# Editing an antibody Fv against GldH

The target was the gliding motility protein GldH from Cytophagales.

Target sequence: MFLLFGLFSCDRSRIFEEYRALDSKTWNVQDTISFEFPYPIEDGETILGIRYNQDYEYRNLYVRYFLKDSLGNNIENQLLEIPLFESTSGKPIGKGYGSTFTKYDTIPLVTQEKFHSIQFLQYMRIDDLVGIEAVGVKKVKR

Starting Fv, numbered sequentially along each chain: VH: EVTLKESGPALVKPTQTLTLTCTFSGFSLDDKDMGVGWIRQPPGKALEWLANIDYKDKKSYNPSLKNRLTISKDTSKNQVVLTMTNMDPVDTATYYCARLHLRDFDVWGQGTMVTVSS VL: DIQMTQSPSSLSASVGDRVTITCLASEDLLVYLAWYQQKPGKAPKLLIYALNDLESGVPSRFSGSGSGTDYTLTISSLQPEDFATYYCQQALSSSPTFGGGTKVEIK

Predicted structure:
Amino acid sequence: MFLLFGLFSCDRSRIFEEYRALDSKTWNVQDTISFEFPYPIEDGETILGIRYNQDYEYRNLYVRYFLKDSLGNNIENQLLEIPLFESTSGKPIGKGYGSTFTKYDTIPLVTQEKFHSIQFLQYMRIDDLVGIEAVGVKKVKR
Amino acid sequence: EVTLKESGPALVKPTQTLTLTCTFSGFSLDDKDMGVGWIRQPPGKALEWLANIDYKDKKSYNPSLKNRLTISKDTSKNQVVLTMTNMDPVDTATYYCARLHLRDFDVWGQGTMVTVSS
Amino acid sequence: DIQMTQSPSSLSASVGDRVTITCLASEDLLVYLAWYQQKPGKAPKLLIYALNDLESGVPSRFSGSGSGTDYTLTISSLQPEDFATYYCQQALSSSPTFGGGTKVEIK
Repeated sequence: MFLLFGLFSCDRSRIFEEYRALDSKTWNVQDTISFEFPYPIEDGETILGIRYNQDYEYRNLYVRYFLKDSLGNNIENQLLEIPLFESTSGKPIGKGYGSTFTKYDTIPLVTQEKFHSIQFLQYMRIDDLVGIEAVGVKKVKR
Repeated sequence: EVTLKESGPALVKPTQTLTLTCTFSGFSLDDKDMGVGWIRQPPGKALEWLANIDYKDKKSYNPSLKNRLTISKDTSKNQVVLTMTNMDPVDTATYYCARLHLRDFDVWGQGTMVTVSS
Repeated sequence: DIQMTQSPSSLSASVGDRVTITCLASEDLLVYLAWYQQKPGKAPKLLIYALNDLESGVPSRFSGSGSGTDYTLTISSLQPEDFATYYCQQALSSSPTFGGGTKVEIK
């Protein structure tokens, strides 16, 4: 059983990692969270990171992602369901300190096309989604 | 299979209160991403949204009608109830309930025609 | 309130024609737009959500597009069963609003 932490962690497998902190720990329905990559990469995994806290009212987070080419054309968009709290215990699923947690999920991309950027919108049924502190993306090589 | 059905009076007199019940099956309002909304359509006119309620009991109302509308749910009976006060002939319409999945009305009931007249 | 202006209010077209229906919003909807089809005497049916995603069972001749405040429903090759009224709906706010509808008649 090997995770990316500790025993086999190697910085050379990570080729991009950025985070966007959200103002007032709130993800507004119009806030597009965007990440541009230095070069299109067709291999490897794209990992979504969500930092959240105990003020988050829901157990799951729905996010739409959009892959874009260098001209800004949409290549792919899909809905993701991200579990943040366990349904029975209410315990946070992410890892963290105090009242703040981070959960990582590999994005199940459909396309094999190269893409230049990825964007995220929250797709919850609320205009101001309180309790989301940051959204991040990691790209890792095989 | 998901179904919704509207029930209530077909005829209401002006000033009376309309109570409509949406009874649904194939989903529950204790599911993590579900809600029910009410939409009406006057004869020959466009759709007009009235109110939503979701599994967390979050409610929203059409701002132009908010003082006249109340929405509630009974999760154990798979029912949502809409109450609209002070009915007027301009409120004559077909009233629909529909399942709200996230932000979209993906399954609709057949509708019930409500006529408001003396 | 987000206002939705739909045009044309009606149109007539022949089987096989490419048909476009326009919806203008009072503000940028990003991806929060849906399209509904309503046949006479029937309840509306969801066709497209999230700007350009087809609902399950909807034929591929239907497509949605747009950006900013301008949105379009396209039927690439009109079929006899596409005789209906079409509504756009903004799904951006917690108070959704519908366009005025476009009636499509088959010649």

All structures and binding effects here were computed, so none should be taken as an experimental result.

## The loops around target Tyr123

The first trial, light-chain Y32H, was predicted to bind about as well as the starting design, which remained the running best. Light-chain Tyr32, in CDR-L1, had hydrogen-bonded to the backbone of target Val29 and Gln122 and rested against target Val29, Leu121 and Tyr123. The shorter histidine kept only the Tyr123 contact, and heavy-chain Asp104 lost its hydrogen bond to that residue. A new backbone hydrogen bond from light-chain Ser94 to target Asp127 may have offset some of this, but the contacts did not fully explain the tie.

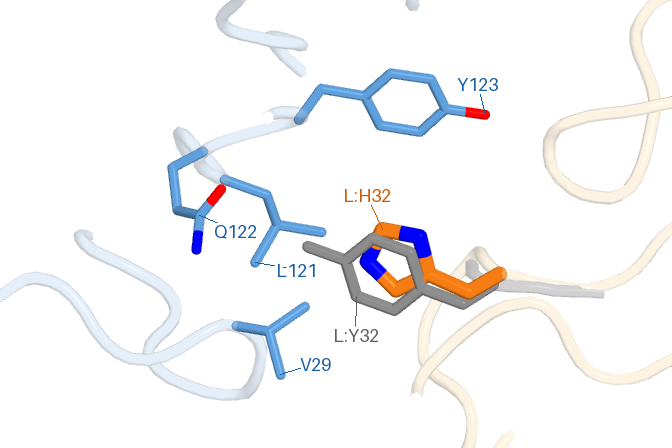
Light-chain Y32H, with the old side chain in gray, the new one in orange, and target Val29, Leu121, Gln122 and Tyr123 in blue. Only one of the repeated predictions is pictured each time, with dashes for its possible hydrogen bonds; a bond that most other predictions lack is treated as absent in the text.

Versus the running best, the heavy-chain L102F variant was modelled as a far weaker binder and was dropped. The CDR-H3 leucine had lain against target Tyr62 and Tyr123 while its backbone hydrogen-bonded to target Arg125. With phenylalanine, the complex could not be placed reliably. An aromatic ring beside two tyrosines can look attractive, but this one was probably too bulky or rigid for the space.

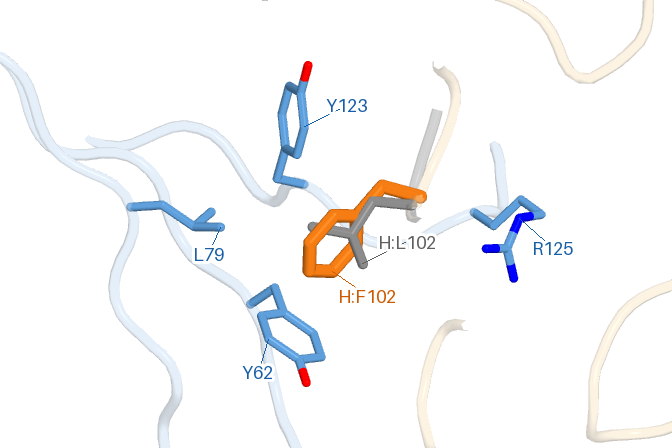
Heavy-chain L102F, laid onto the earlier design's pose, with target Tyr62, Leu79, Tyr123 and Arg125.

Next door, heavy-chain R103N was predicted to bind far worse than the running best. The arginine had packed against target Tyr123 and hydrogen-bonded to the backbone of target Met124 and Ile126, whereas the variant had no dependable binding geometry. Asparagine can also donate hydrogen bonds, but it presumably lacked the reach to do both jobs. Arginine stayed.

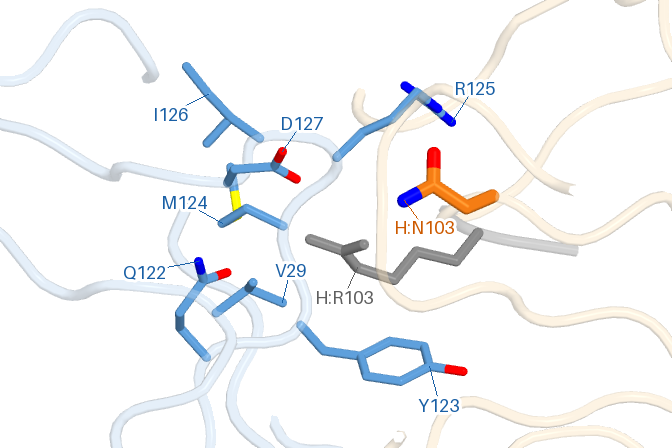
Heavy-chain R103N, superimposed on the earlier design's pose, with target Val29 and the stretch from Gln122 to Asp127.

Light-chain A50L was predicted to strongly disfavor complex formation and was discarded. This CDR-L2 alanine had sat against target Arg64 and Tyr123, and leucine left the arrangement of the complex uncertain. The likely reading was that a methyl group already filled the available room, so a branched side chain crowded the interface.

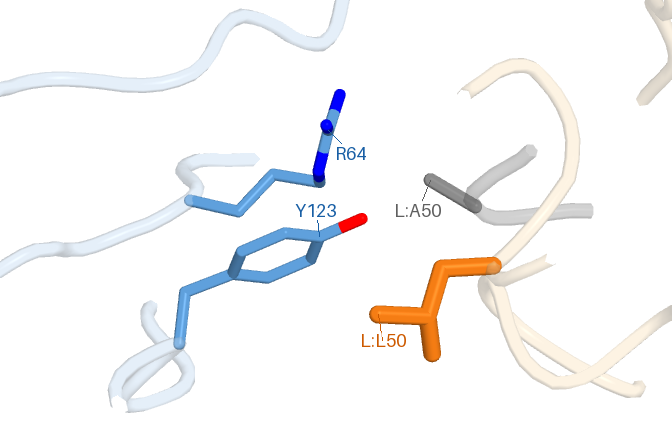
Light-chain A50L beside target Arg64 and Tyr123.

## CDR-H1 and CDR-H2, facing target Glu57 to Tyr62 and Arg125

Heavy-chain K32E gave a much better predicted binder and became the running best. The CDR-H1 lysine had touched target Asn60 and formed a salt bridge with target Glu81. Glutamate instead settled against target Tyr58 and Arg59 and hydrogen-bonded to the backbone of Arg59 and Asn60, while its own backbone bonded to target Arg125. A carboxylate can accept hydrogen bonds from backbone NH groups, which lysine's ammonium group cannot do, and that fit plausibly outweighed the lost salt bridge.

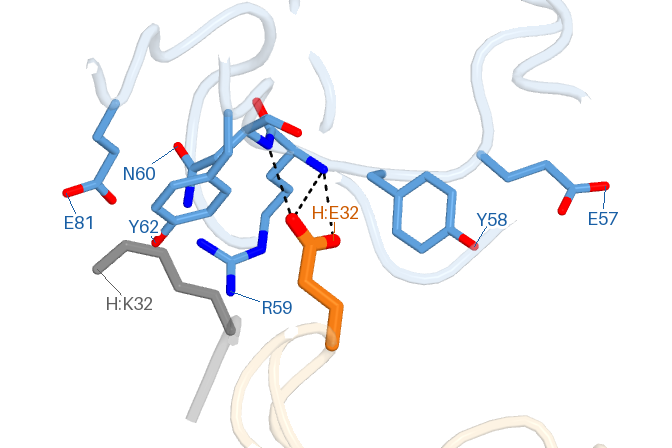
Heavy-chain K32E among target Glu57, Tyr58, Arg59, Asn60, Tyr62 and Glu81.

Versus the running best, the heavy-chain G35A variant was computed to be the stronger binder, and it was carried forward. Glycine had only grazed target Arg125, whereas alanine's methyl group packed against it. Heavy-chain Lys56 also gained a salt bridge with target Glu57, and the backbone of light-chain Ala50 gained a hydrogen bond to target Asn77. Alanine may have filled a small gap while making CDR-H1 less flexible.

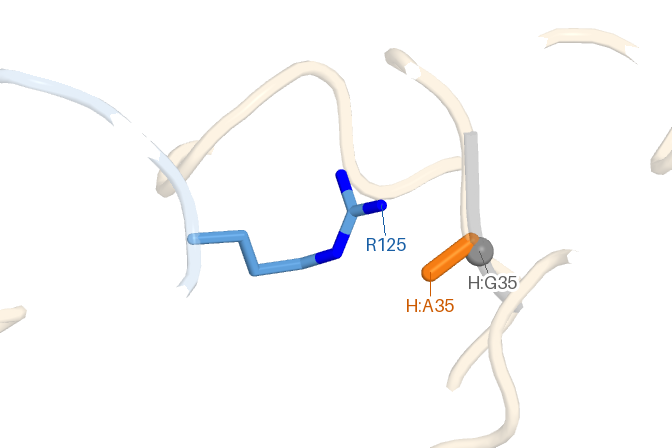
Heavy-chain G35A next to target Arg125.

Heavy-chain D33Q was expected to bind worse than the running best and was not kept. Like aspartate, glutamine packed against and hydrogen-bonded to target Tyr62, with a backbone hydrogen bond to target Arg125. Elsewhere, heavy-chain Glu32 gained a hydrogen bond to target Asn60, but heavy-chain Arg103 lost a salt bridge with target Asp127 and light-chain Ala50 lost its bond to target Asn77. The unchanged local contacts did not explain the decline, though aspartate's charge or shorter length may have mattered.

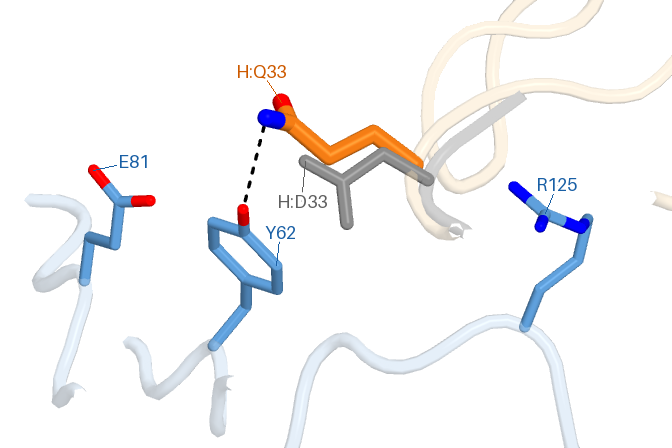
Heavy-chain D33Q with target Tyr62, Glu81 and Arg125.

Heavy-chain A35E+K58M was predicted to disfavor complex formation, so neither edit was retained. Glutamate preserved alanine's packing against target Arg125 and added a salt bridge, but heavy-chain Asp33 lost its backbone hydrogen bond to that arginine. In CDR-H2, Lys58 had brushed target Ile126, and methionine found no lasting contact. The cost could not be assigned to either edit alone, but a new salt bridge was not enough to make the pair favorable.

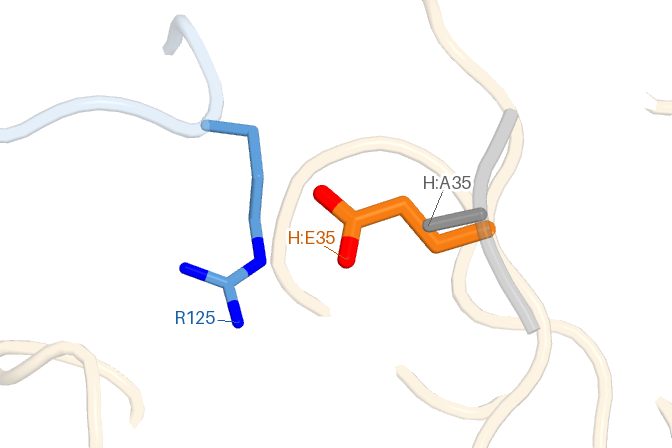
Heavy-chain A35E beside target Arg125.

Heavy-chain K56P + light-chain S94G came out on par with the running best in predicted binding, and both were left behind. Proline gave up the lysine's salt bridge with target Glu57, while the CDR-L3 glycine, like serine, only skimmed target Asp127. Heavy-chain Asp54 gained packing against target Arg125, and heavy-chain Arg103 lost its bond to the target Ile126 backbone and its salt bridge with Asp127. At least in this pairing, the Glu57 salt bridge seemed dispensable.

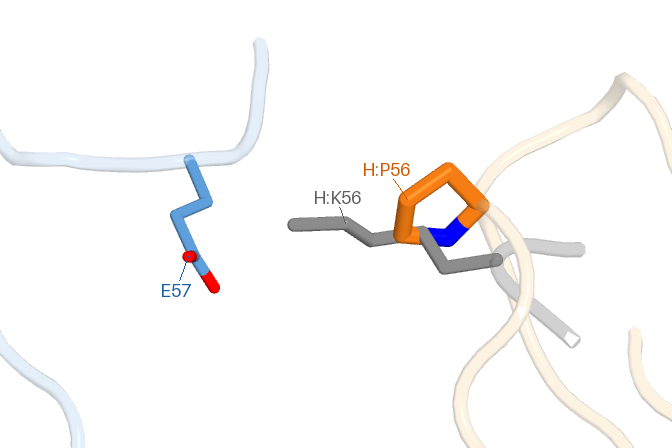
Heavy-chain K56P near target Glu57.

Versus the running best, the heavy-chain M34D+D54Y variant was modelled as the weaker binder and was set aside. Both original residues had made only glancing contact with target Arg125. The new tyrosine packed against it, while the new aspartate had no stable target partner. Heavy-chain Ala35 and Leu100 lost their packing against that arginine, and the salt bridge to target Glu57 passed from heavy-chain Lys56 to Lys58. Tyrosine may have displaced useful contacts, or aspartate may have unsettled CDR-H1; the trial did not separate them.

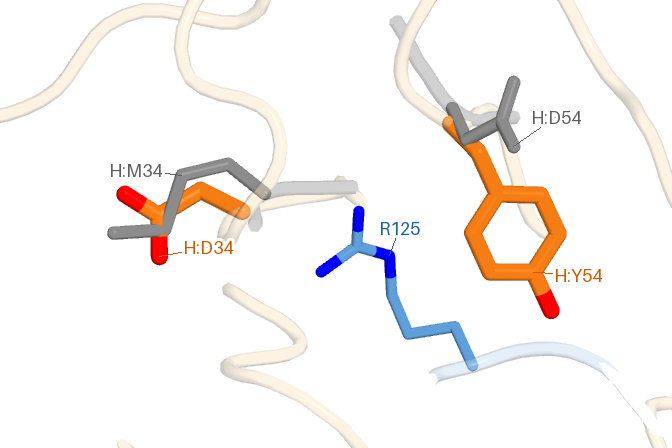
Heavy-chain M34D+D54Y around target Arg125.

Heavy-chain E32K, which restored the starting residue, was predicted to bind far worse than the running best. Lysine kept the backbone bond to target Arg125, lay against target Glu57 and Tyr58, and hydrogen-bonded to the Glu57 backbone. Glutamate's bonds to the backbone of target Arg59 and Asn60 vanished, as did the bond from light-chain Ala50 to target Asn77. This supported the idea that the target loop suited a hydrogen-bond acceptor, and glutamate stayed.

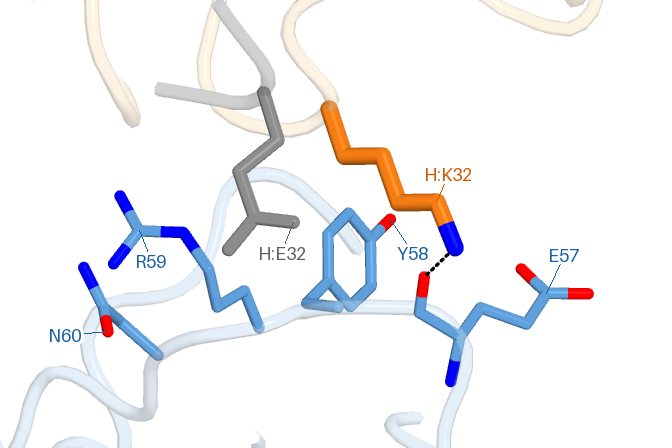
Heavy-chain E32K with target Glu57, Tyr58, Arg59 and Asn60.

## CDR-L3 and the heavy-chain loops near target Arg125

Heavy-chain Y55H + light-chain A91T was predicted to favor complex formation, and both edits entered the running best. The CDR-H2 tyrosine had packed against target Tyr58, whereas histidine only brushed target Tyr58 and Arg125. In CDR-L3, alanine had lacked a consistent target contact, and threonine just reached target Tyr123. Light-chain Ala50 lost its backbone bond to target Asn77. These contacts did not account for the improvement, and neither edit could be credited alone.

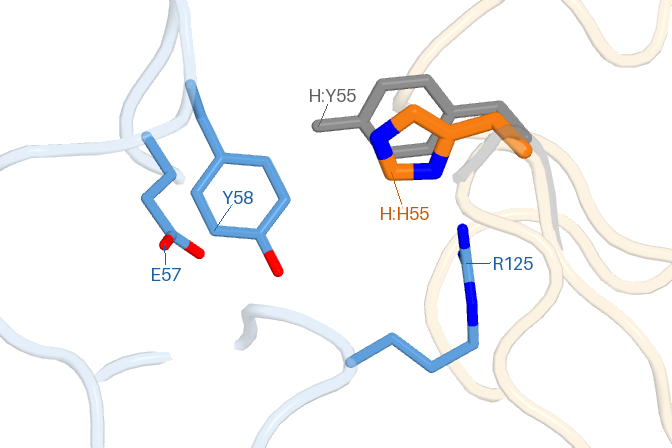
Heavy-chain Y55H with target Glu57, Tyr58 and Arg125.

Light-chain P96R gave a predicted binder roughly equal to the running best and was not adopted. The CDR-L3 proline had made no persistent target contact, and arginine only grazed target Arg125. Heavy-chain Asp54 gained a salt bridge with target Arg125, and heavy-chain Arg103 gained packing against target Met124. Meanwhile, heavy-chain Met34 and Leu102 lost their backbone hydrogen bonds to target Arg125, so gains and losses may have cancelled.

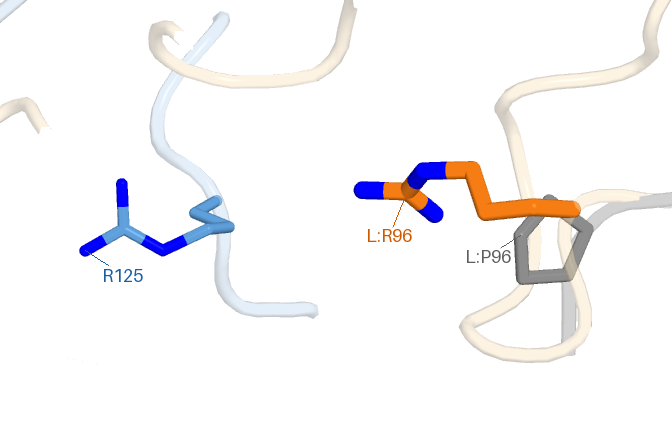
Light-chain P96R near target Arg125.

Versus the running best, the heavy-chain D33L variant was computed to be a much weaker binder and was rejected. Leucine retained the packing against target Tyr62 and the backbone bond to target Arg125, but its side chain could not hydrogen-bond to the tyrosine. Glutamine had kept that bond and suffered less, albeit in an earlier design. Together, the trials suggested that polarity mattered here and that a short, acidic side chain fitted best.

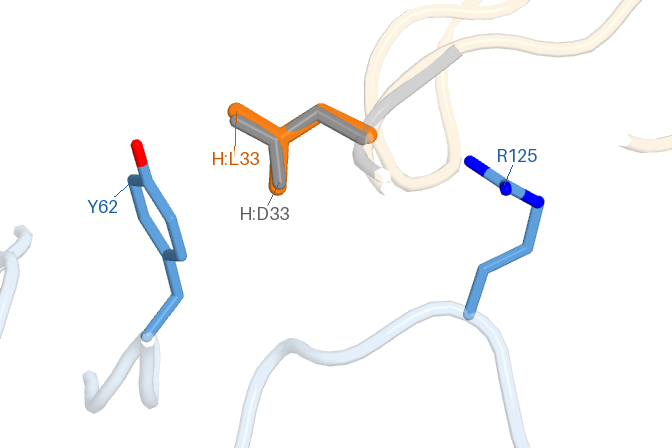
Heavy-chain D33L with target Tyr62 and Arg125.

## CDR-L1 against target Val29 and Gln122

Light-chain Y32R was expected to bind worse than the running best and was dropped. Arginine reproduced tyrosine's hydrogen bonds to the backbone of target Val29 and Gln122, along with its packing against target Val29 and Tyr123. However, light-chain Leu30 lost contact with target Leu121, and heavy-chain Met34 and Leu102 lost their backbone bonds to target Arg125. A flexible, charged side chain may have supported the wider interface less well than the ring.

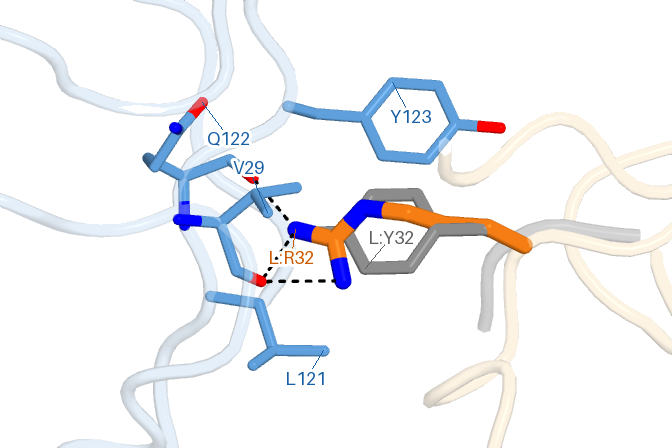
Light-chain Y32R with target Val29, Leu121, Gln122 and Tyr123.

Light-chain Y32H, tried again on the updated running best, was predicted to disfavor complex formation and was not kept. Histidine packed against target Val29 and Tyr123 but lacked tyrosine's bonds to the target backbone. Target Tyr123 also lost its packing with heavy-chain Arg103 and its hydrogen bond with the backbone of light-chain Ala50. The same edit had been neutral in the starting design, so its cost apparently depended on the rest of the binder.

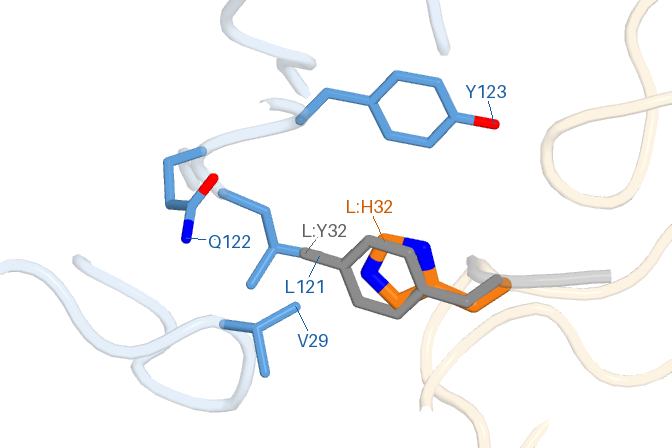
Light-chain Y32H beside target Val29, Leu121, Gln122 and Tyr123.

Light-chain Y32W gave a poorer predicted binder than the running best, so tyrosine stayed. Tryptophan also preserved the packing against target Val29 and Tyr123 without the bonds to the target backbone, and the same heavy-chain Arg103 and light-chain Ala50 contacts disappeared. Since neither another ring nor arginine's hydrogen bonds sufficed, this design probably benefited from tyrosine's combination of ring shape and a well-placed hydroxyl.

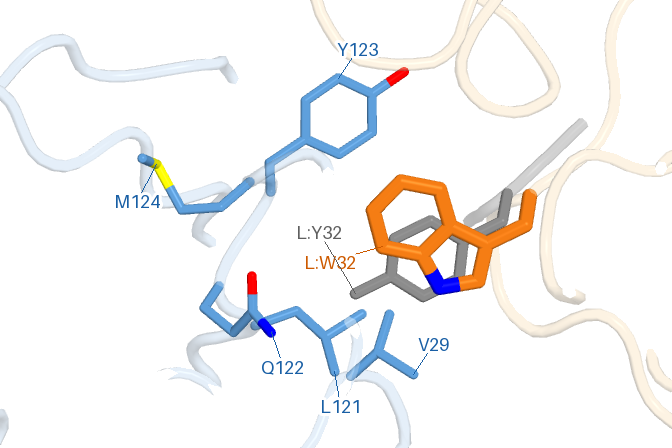
Light-chain Y32W with target Val29, Leu121, Gln122, Tyr123 and Met124.

## The whole interface

The overall best design carried heavy-chain K32E+G35A+Y55H and light-chain A91T. It was predicted to bind far better than the starting design, and its interface was modelled with confidence.

Final sequence: VH: EVTLKESGPALVKPTQTLTLTCTFSGFSLDDEDMAVGWIRQPPGKALEWLANIDHKDKKSYNPSLKNRLTISKDTSKNQVVLTMTNMDPVDTATYYCARLHLRDFDVWGQGTMVTVSS VL: DIQMTQSPSSLSASVGDRVTITCLASEDLLVYLAWYQQKPGKAPKLLIYALNDLESGVPSRFSGSGSGTDYTLTISSLQPEDFATYYCQQTLSSSPTFGGGTKVEIK

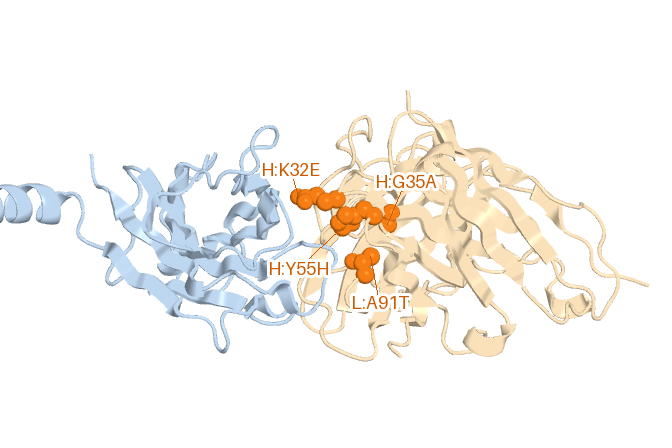
The whole final complex, with the target in pale blue, the binder in pale orange, and side chains that differ from the start as orange spheres.

The predictions favored a binder built around target Tyr123 and Arg125. In CDR-H1, they preferred heavy-chain Glu32 to accept hydrogen bonds from the backbone of target Arg59 and Asn60, heavy-chain Asp33 as a short polar partner for target Tyr62, and heavy-chain Ala35 as a small contact for target Arg125. In CDR-H3, they favored heavy-chain Leu102 against target Tyr62 and Tyr123, with the long heavy-chain Arg103 reaching the backbone of target Met124 and Ile126.

On the other side, they favored a small residue at light-chain position 50 and, in the improved design, tyrosine at light-chain position 32. Light-chain Leu30, Val31 and Leu92 added nonpolar contacts, and light-chain Asn52 and Asp53 engaged target Arg64, though none of these was varied.

The predictions argued against extra bulk at heavy-chain 102 or light-chain 50, a short side chain at heavy-chain 103, lysine at heavy-chain 32, and a neutral residue, especially a nonpolar one, at heavy-chain 33. Overall, they appeared to reward close fit and hydrogen bonds to the target's backbone more reliably than added salt bridges.